# Nanobody mutations against a HigA antidote protein

The target is a bacterial addiction module antidote protein of the HigA family.

Target sequence: MTQKNKLPPVHPGEILKHDILPEAGLSVTAAAKALGISRQMLHDILAGRKPLSAVMCLKLSRLFGSTPEFWMRLQAAHDLKMAEQDKKIMALVAKITPVNVGKDVHA

Starting nanobody, numbered sequentially along the chain: EVQLVESGGGLVQPGRSLTLSCAASGFTVSRYLMGWYRQAPGKQRELVAAIVGDVKFEIDSVRGRFTISRDNAKNSIYLQMNSLRPEDTALYYCARAPLFPYSSGSRSYWGQGTQVTVSS

Modelled complex:
Amino acid sequence: MTQKNKLPPVHPGEILKHDILPEAGLSVTAAAKALGISRQMLHDILAGRKPLSAVMCLKLSRLFGSTPEFWMRLQAAHDLKMAEQDKKIMALVAKITPVNVGKDVHA
Amino acid sequence: EVQLVESGGGLVQPGRSLTLSCAASGFTVSRYLMGWYRQAPGKQRELVAAIVGDVKFEIDSVRGRFTISRDNAKNSIYLQMNSLRPEDTALYYCARAPLFPYSSGSRSYWGQGTQVTVSS
């Protein structure tokens, strides 16, 4: 059975822009000040042009709750899904020959 | 309008399982951060599990026992709860919400809750 997911990858900035900032009642300017970053840096994150760093994940979890790991996993999942949808990248990956998985596994 | 309707709570004995369901309308669940939250008597509301896109998270105290999932065709999320314990007793909420438990949340972001009681 083949499940096809046509939905675009979810960027952490999209969650911040459409859910978190509106619910918290924060403008971009106010949120940037609270996070200790420039307004332009936050704008780039919200637009999906810049990734979340580990430091930013710590800041987001402090300001809005959750855990830094949750934010990092959102960023990683987005990046992986973007790469999987890139035909040039997948063509390069397809040329790699797997090694014998499990040959050197340590318990 | 945004609506979330939980179901599946009940009274069960320790070690048993329950599946909570949350039917959403007014938005597409796969594009939003969705979570299951719980509030035990005398405690603050806490995140239990969250899902957005293909990313899932369960808090450490329920890892391996609870699993969040989503059915895009039914616009619903679920919480499969296995090996239930008395400390899991709480009012469980489905939410499209910020991740902080003290938020002012509106009715459009939270359901009414479904009670899970684990008692012999």

All structures and outcomes here are computed rather than measured, with each mutation judged by comparing how a structure prediction model rates the interface with and without it.

## CDR1 and the base of CDR3

Q: With the starting nanobody as the reference, what does Y32F in CDR1 do?

A: It is predicted to be harmless but no help, so the reference stays. Either ring only grazes target D19, which suggests that the tyrosine hydroxyl contributes little. Elsewhere, binder F100 loses its backbone hydrogen bond to target F64 at no evident cost.

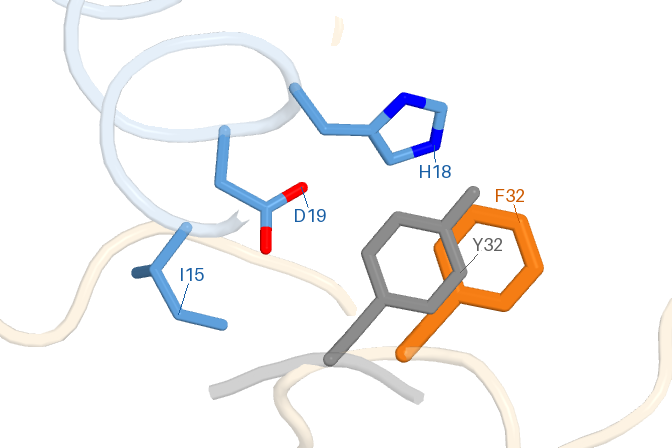
Y32F, with the old side chain in gray, the new one in orange and target I15, H18 and D19 in blue. These views use one predicted model apiece and draw its polar contacts as dashes; only those that persist from model to model count as bonds in the text.

Q: How does R96L, at the base of CDR3, fare?

A: It ranks worse. The arginine has only a marginal contact with target D19, yet with leucine the model cannot place the nanobody reliably. R96 may support the loop's shape, but the contacts do not establish a cause.

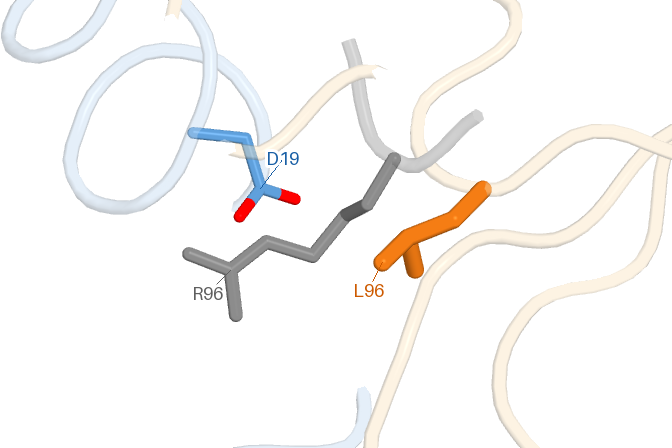
R96L shown with target D19.

Q: What happens with the neighbouring mutation A97I?

A: This variant scores below the reference. The alanine has no consistent contact with the target, and the isoleucine variant yields no trustworthy binding pose. A bulky, branched side chain might disturb the base of the loop, though that is a guess.

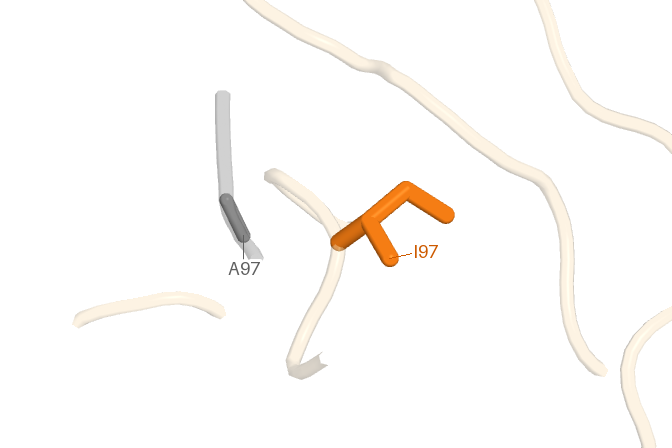
A97I, with no target residue near enough to be drawn.

Q: Back in CDR1, what is the effect of Y32R?

A: It is predicted to improve binding greatly, and the variant becomes the reference. Where tyrosine merely brushed target D19, arginine forms a salt bridge with it and a hydrogen bond to the backbone of target H18. A long, positive hydrogen-bond donor appears to suit this acidic spot. Binder L33 and A97 also settle against D19 and binder R31 against target V10, while binder P98 loses contact with target E23.

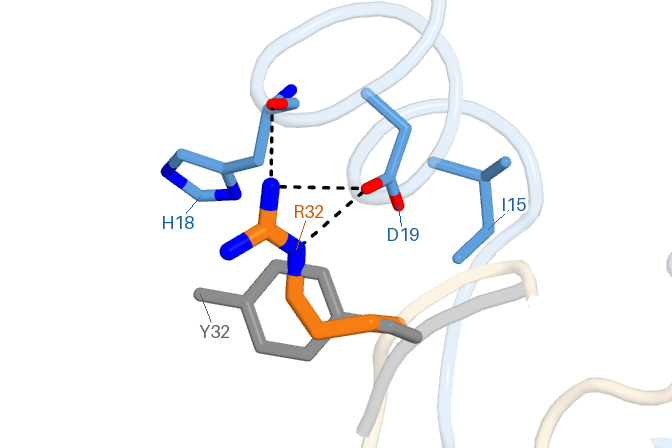
Y32R beside target I15, H18 and D19.

Q: How does R32Q compare with this reference?

A: It comes out far behind in the prediction, so R32 stays. Glutamine still hydrogen-bonds to target D19, but the salt bridge, the bond to target H18 and the packing of binder L33 against D19 all disappear. A neutral hydrogen bond alone seems a poor substitute.

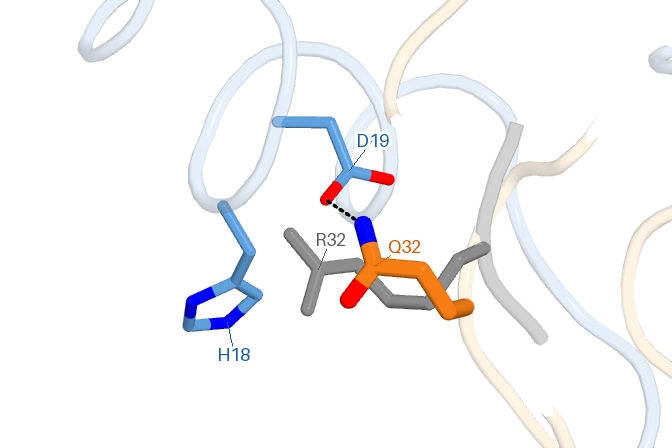
R32Q with target H18 and D19.

## Along the CDR3 loop

Q: What does F100H do within CDR3?

A: The ranking hardly moves, and the mutation is not kept. Histidine rests against target F64 as phenylalanine does, so a more polar ring appears able to supply this contact.

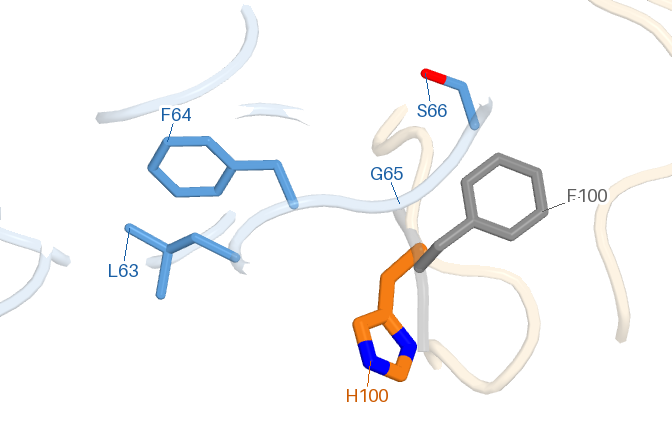
F100H near target L63, F64, G65 and S66.

Q: How does the prediction respond to P98G?

A: The variant scores above the reference and replaces it. Proline has no steady target contact, whereas the glycine backbone hydrogen-bonds to target E23. Glycine offers an amide hydrogen and a flexibility that proline lacks, which may let the loop resettle. Binder R107 gains contact with E23 and binder F57 with target S66, while binder A97 leaves target D19.

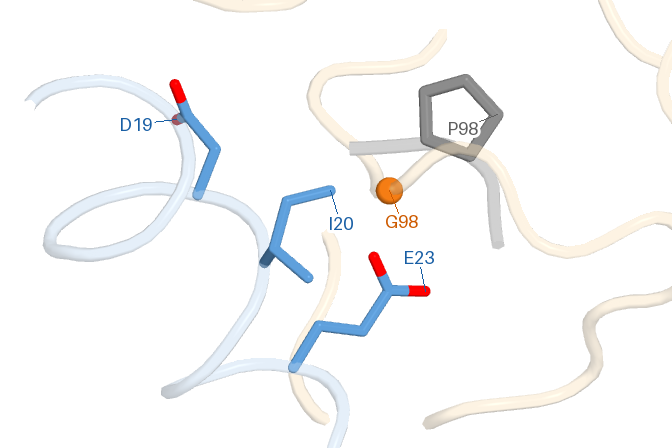
P98G alongside target D19, I20 and E23.

Q: With G98 in place, what comes of F100L?

A: It is predicted to be helpful and is carried forward. In the reference, phenylalanine lies against target E23, A24 and F64, with a backbone-to-backbone hydrogen bond to F64. Leucine keeps only the packing and the bond with F64, and binder G98 loses its bond to E23. The contacts do not explain the gain, though the smaller side chain may fit more comfortably.

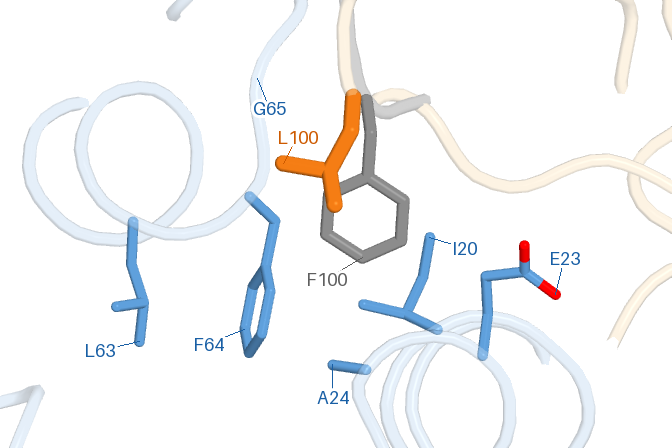
F100L among target I20, E23, A24, L63, F64 and G65.

Q: Where does L99M, one position earlier, rank?

A: It ranks about level with the reference, which keeps L99. Leucine nestles among target I20, S66, F70 and W71, and methionine reaches all but W71. This largely nonpolar patch seems to accept either hydrophobic side chain.

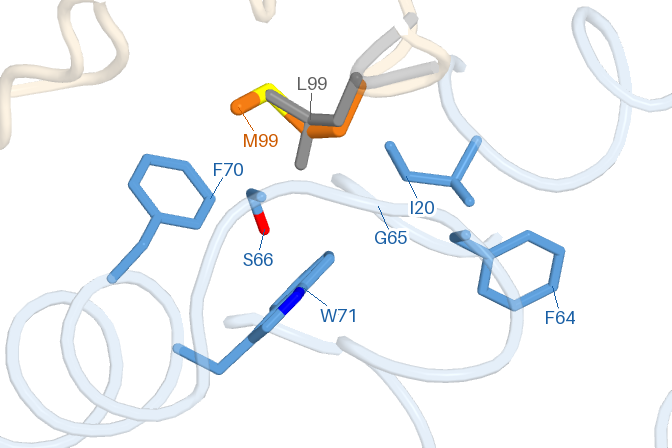
L99M with target I20, F64, G65, S66, F70 and W71.

Q: What is the outcome of G98K?

A: It is predicted to impair binding. Glycine now only skims target I20 and E23, while lysine presses against E23 without forming a salt bridge. Since glycine outranks both proline and lysine, small size or backbone freedom may matter more here than direct contact.

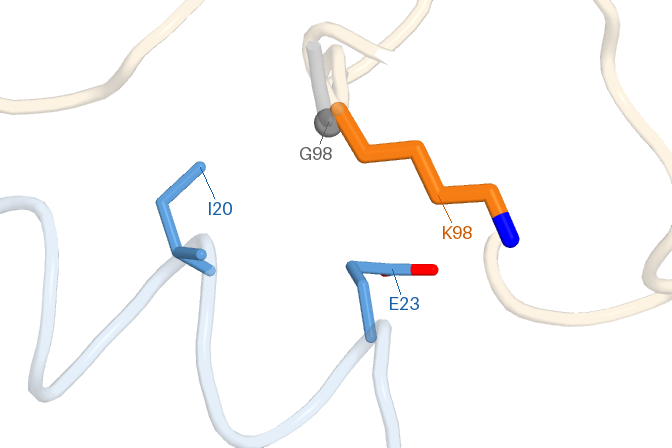
G98K next to target I20 and E23.

Q: Farther along CDR3, how does S108K do?

A: It makes little predicted difference and is not adopted. Serine's hydrogen bond to target E23 gives way to packing and a salt bridge with the same residue, and binder G98 regains its backbone bond to E23. The charge pair may only just repay the cost of shedding water and restraining a long side chain.

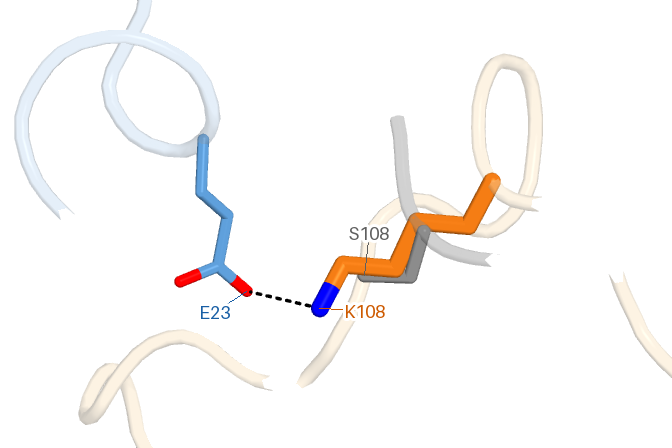
S108K shown with target E23.

## Across the three CDRs

Q: What follows from R31A in CDR1?

A: The variant ranks worse. Arginine lies along target L7 and V10, hydrogen-bonds to the backbone of target P8 and forms a salt bridge with target E14. Alanine manages only faint contact with target V10 and I15. It is probably too short to replace the packing, and it has no charged tip for the polar bonds.

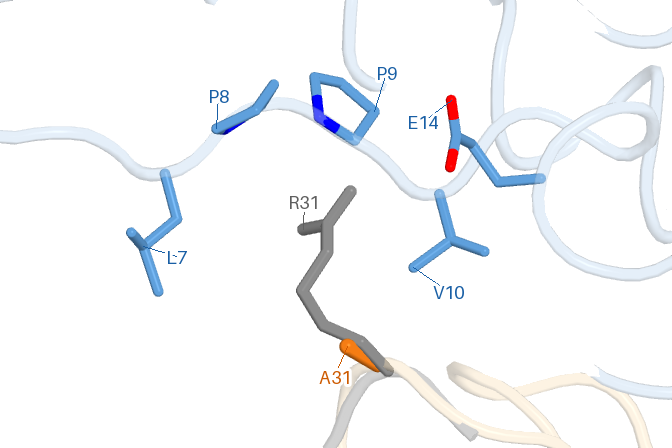
R31A beside target L7, P8, P9, V10 and E14.

Q: In CDR2, what does F57N do?

A: It is predicted to be harmful. Phenylalanine covers target S66, T67 and F70, whereas asparagine keeps the F70 contact and hydrogen-bonds to S66. Binder L100 also loses its backbone bond to target F64. The new polar bond apparently cannot make up for that loss and for the ring's broader surface.

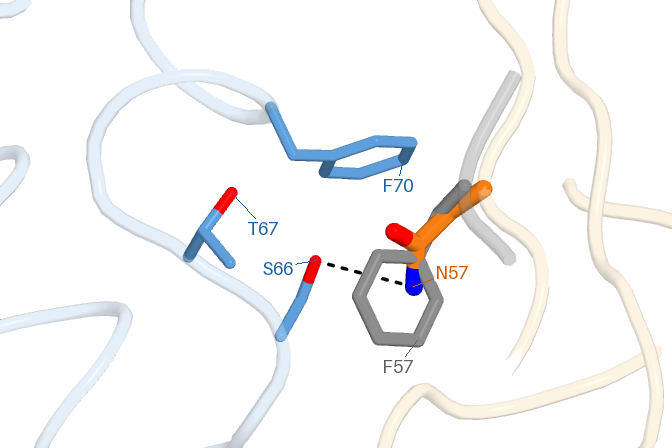
F57N near target S66, T67 and F70.

Q: How does S103R in CDR3 compare with the reference?

A: The two score about the same, so S103 stays. Serine scarcely reaches target E23, while arginine lies against it and forms a salt bridge. As at binder position 108, adding a positive partner for E23 brings no clear predicted benefit.

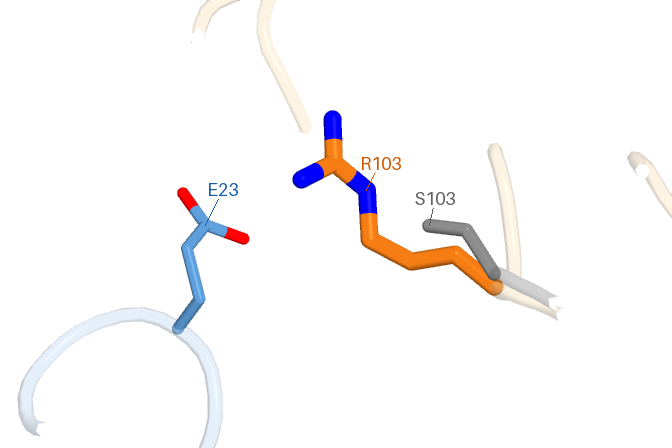
S103R together with target E23.

Q: What does R32H in CDR1 mean for the design?

A: It is predicted to be harmless, though the reference keeps R32. Arginine's salt bridge with target D19 is replaced by a hydrogen bond and packing against that residue. Histidine is usually mostly uncharged at neutral pH, so a salt bridge may not be essential. Bonding combined with close packing could be what separates it from glutamine, which only bonds, and from tyrosine and phenylalanine, which hardly engage D19.

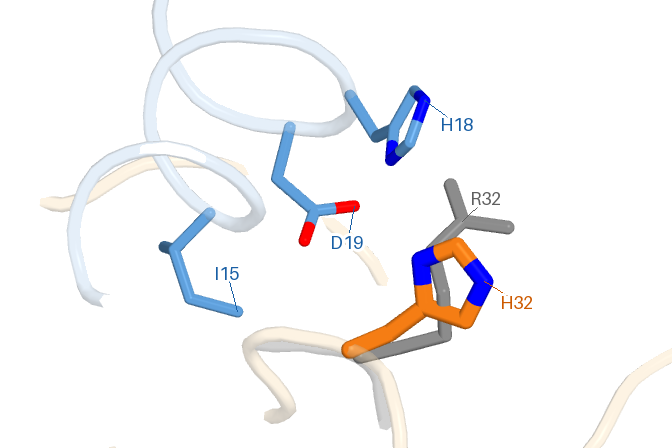
R32H with target I15, H18 and D19.

Q: How does V55Y in CDR2 fare?

A: It scores far below the reference. Valine sits against target F70, R73 and L74. Tyrosine keeps these contacts, reaches target A77 and hydrogen-bonds to the backbones of F70 and L74, but other binder residues change partners. Binder V52 trades target L74 for V10, binder R31 loses target V10, and binder F57 moves from target S66 to E69 and R73. The large ring may push the interface out of its preferred fit.

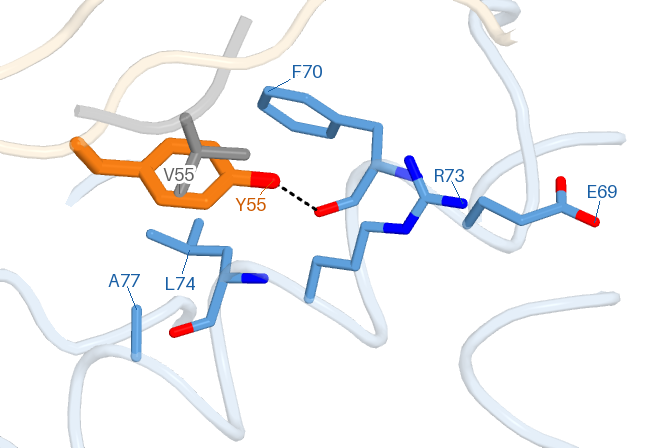
V55Y among target E69, F70, R73, L74 and A77.

Q: What is the result of S30I in CDR1?

A: Predicted binding is essentially unchanged, and the reference stands. Both side chains make only glancing contact with target V10, which suggests a peripheral position. Binder L100 picks up a contact with target A24 without evident benefit.

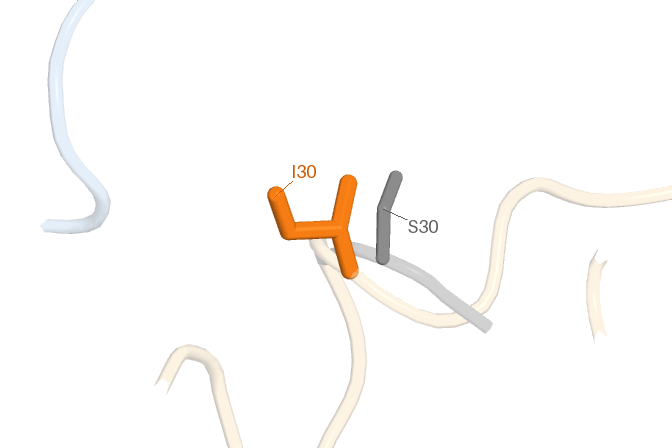
S30I, with no target residue close enough to appear.

## The interface as a whole

The best design is Y32R+P98G+F100L. It comes out far ahead of the starting nanobody in the prediction, and its interface is modelled with confidence.

Final sequence: EVQLVESGGGLVQPGRSLTLSCAASGFTVSRRLMGWYRQAPGKQRELVAAIVGDVKFEIDSVRGRFTISRDNAKNSIYLQMNSLRPEDTALYYCARAGLLPYSSGSRSYWGQGTQVTVSS

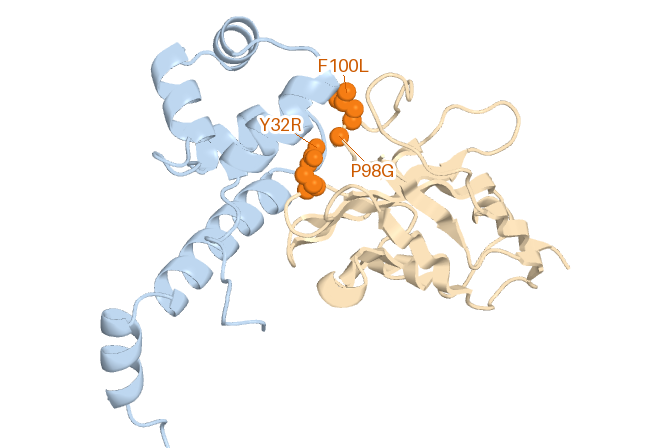
The final complex, with the target in pale blue, the binder in pale orange and the side chains changed by Y32R+P98G+F100L as orange spheres.

In CDR1, the predictions favor side chains that closely engage the target's acidic residues. Binder position 31 suits arginine, which pairs with target E14 and lies along the adjoining loop. Position 32 suits arginine or histidine against target D19.

Over the nonpolar surface, they favor hydrophobic side chains of fitting size. Binder L33 and V52 cover target I15, while compact V55 and aromatic F57 meet target F70. In CDR3, leucine or methionine at 99 reaches target I20 and F70, and leucine at 100 rests on target F64. Glycine is preferred at 98, probably for the loop's sake. Binder R107 and S108 already engage target E23, and added salt bridges to it bring no clear gain.

The predictions argue against alanine at binder position 31, glutamine at 32, tyrosine at 55, asparagine at 57, and proline or lysine at 98, as well as R96L or A97I at the base of CDR3. They appear to reward overall fit more than extra contacts: V55Y touches more of the target and ranks far worse, while F100L touches less and ranks better.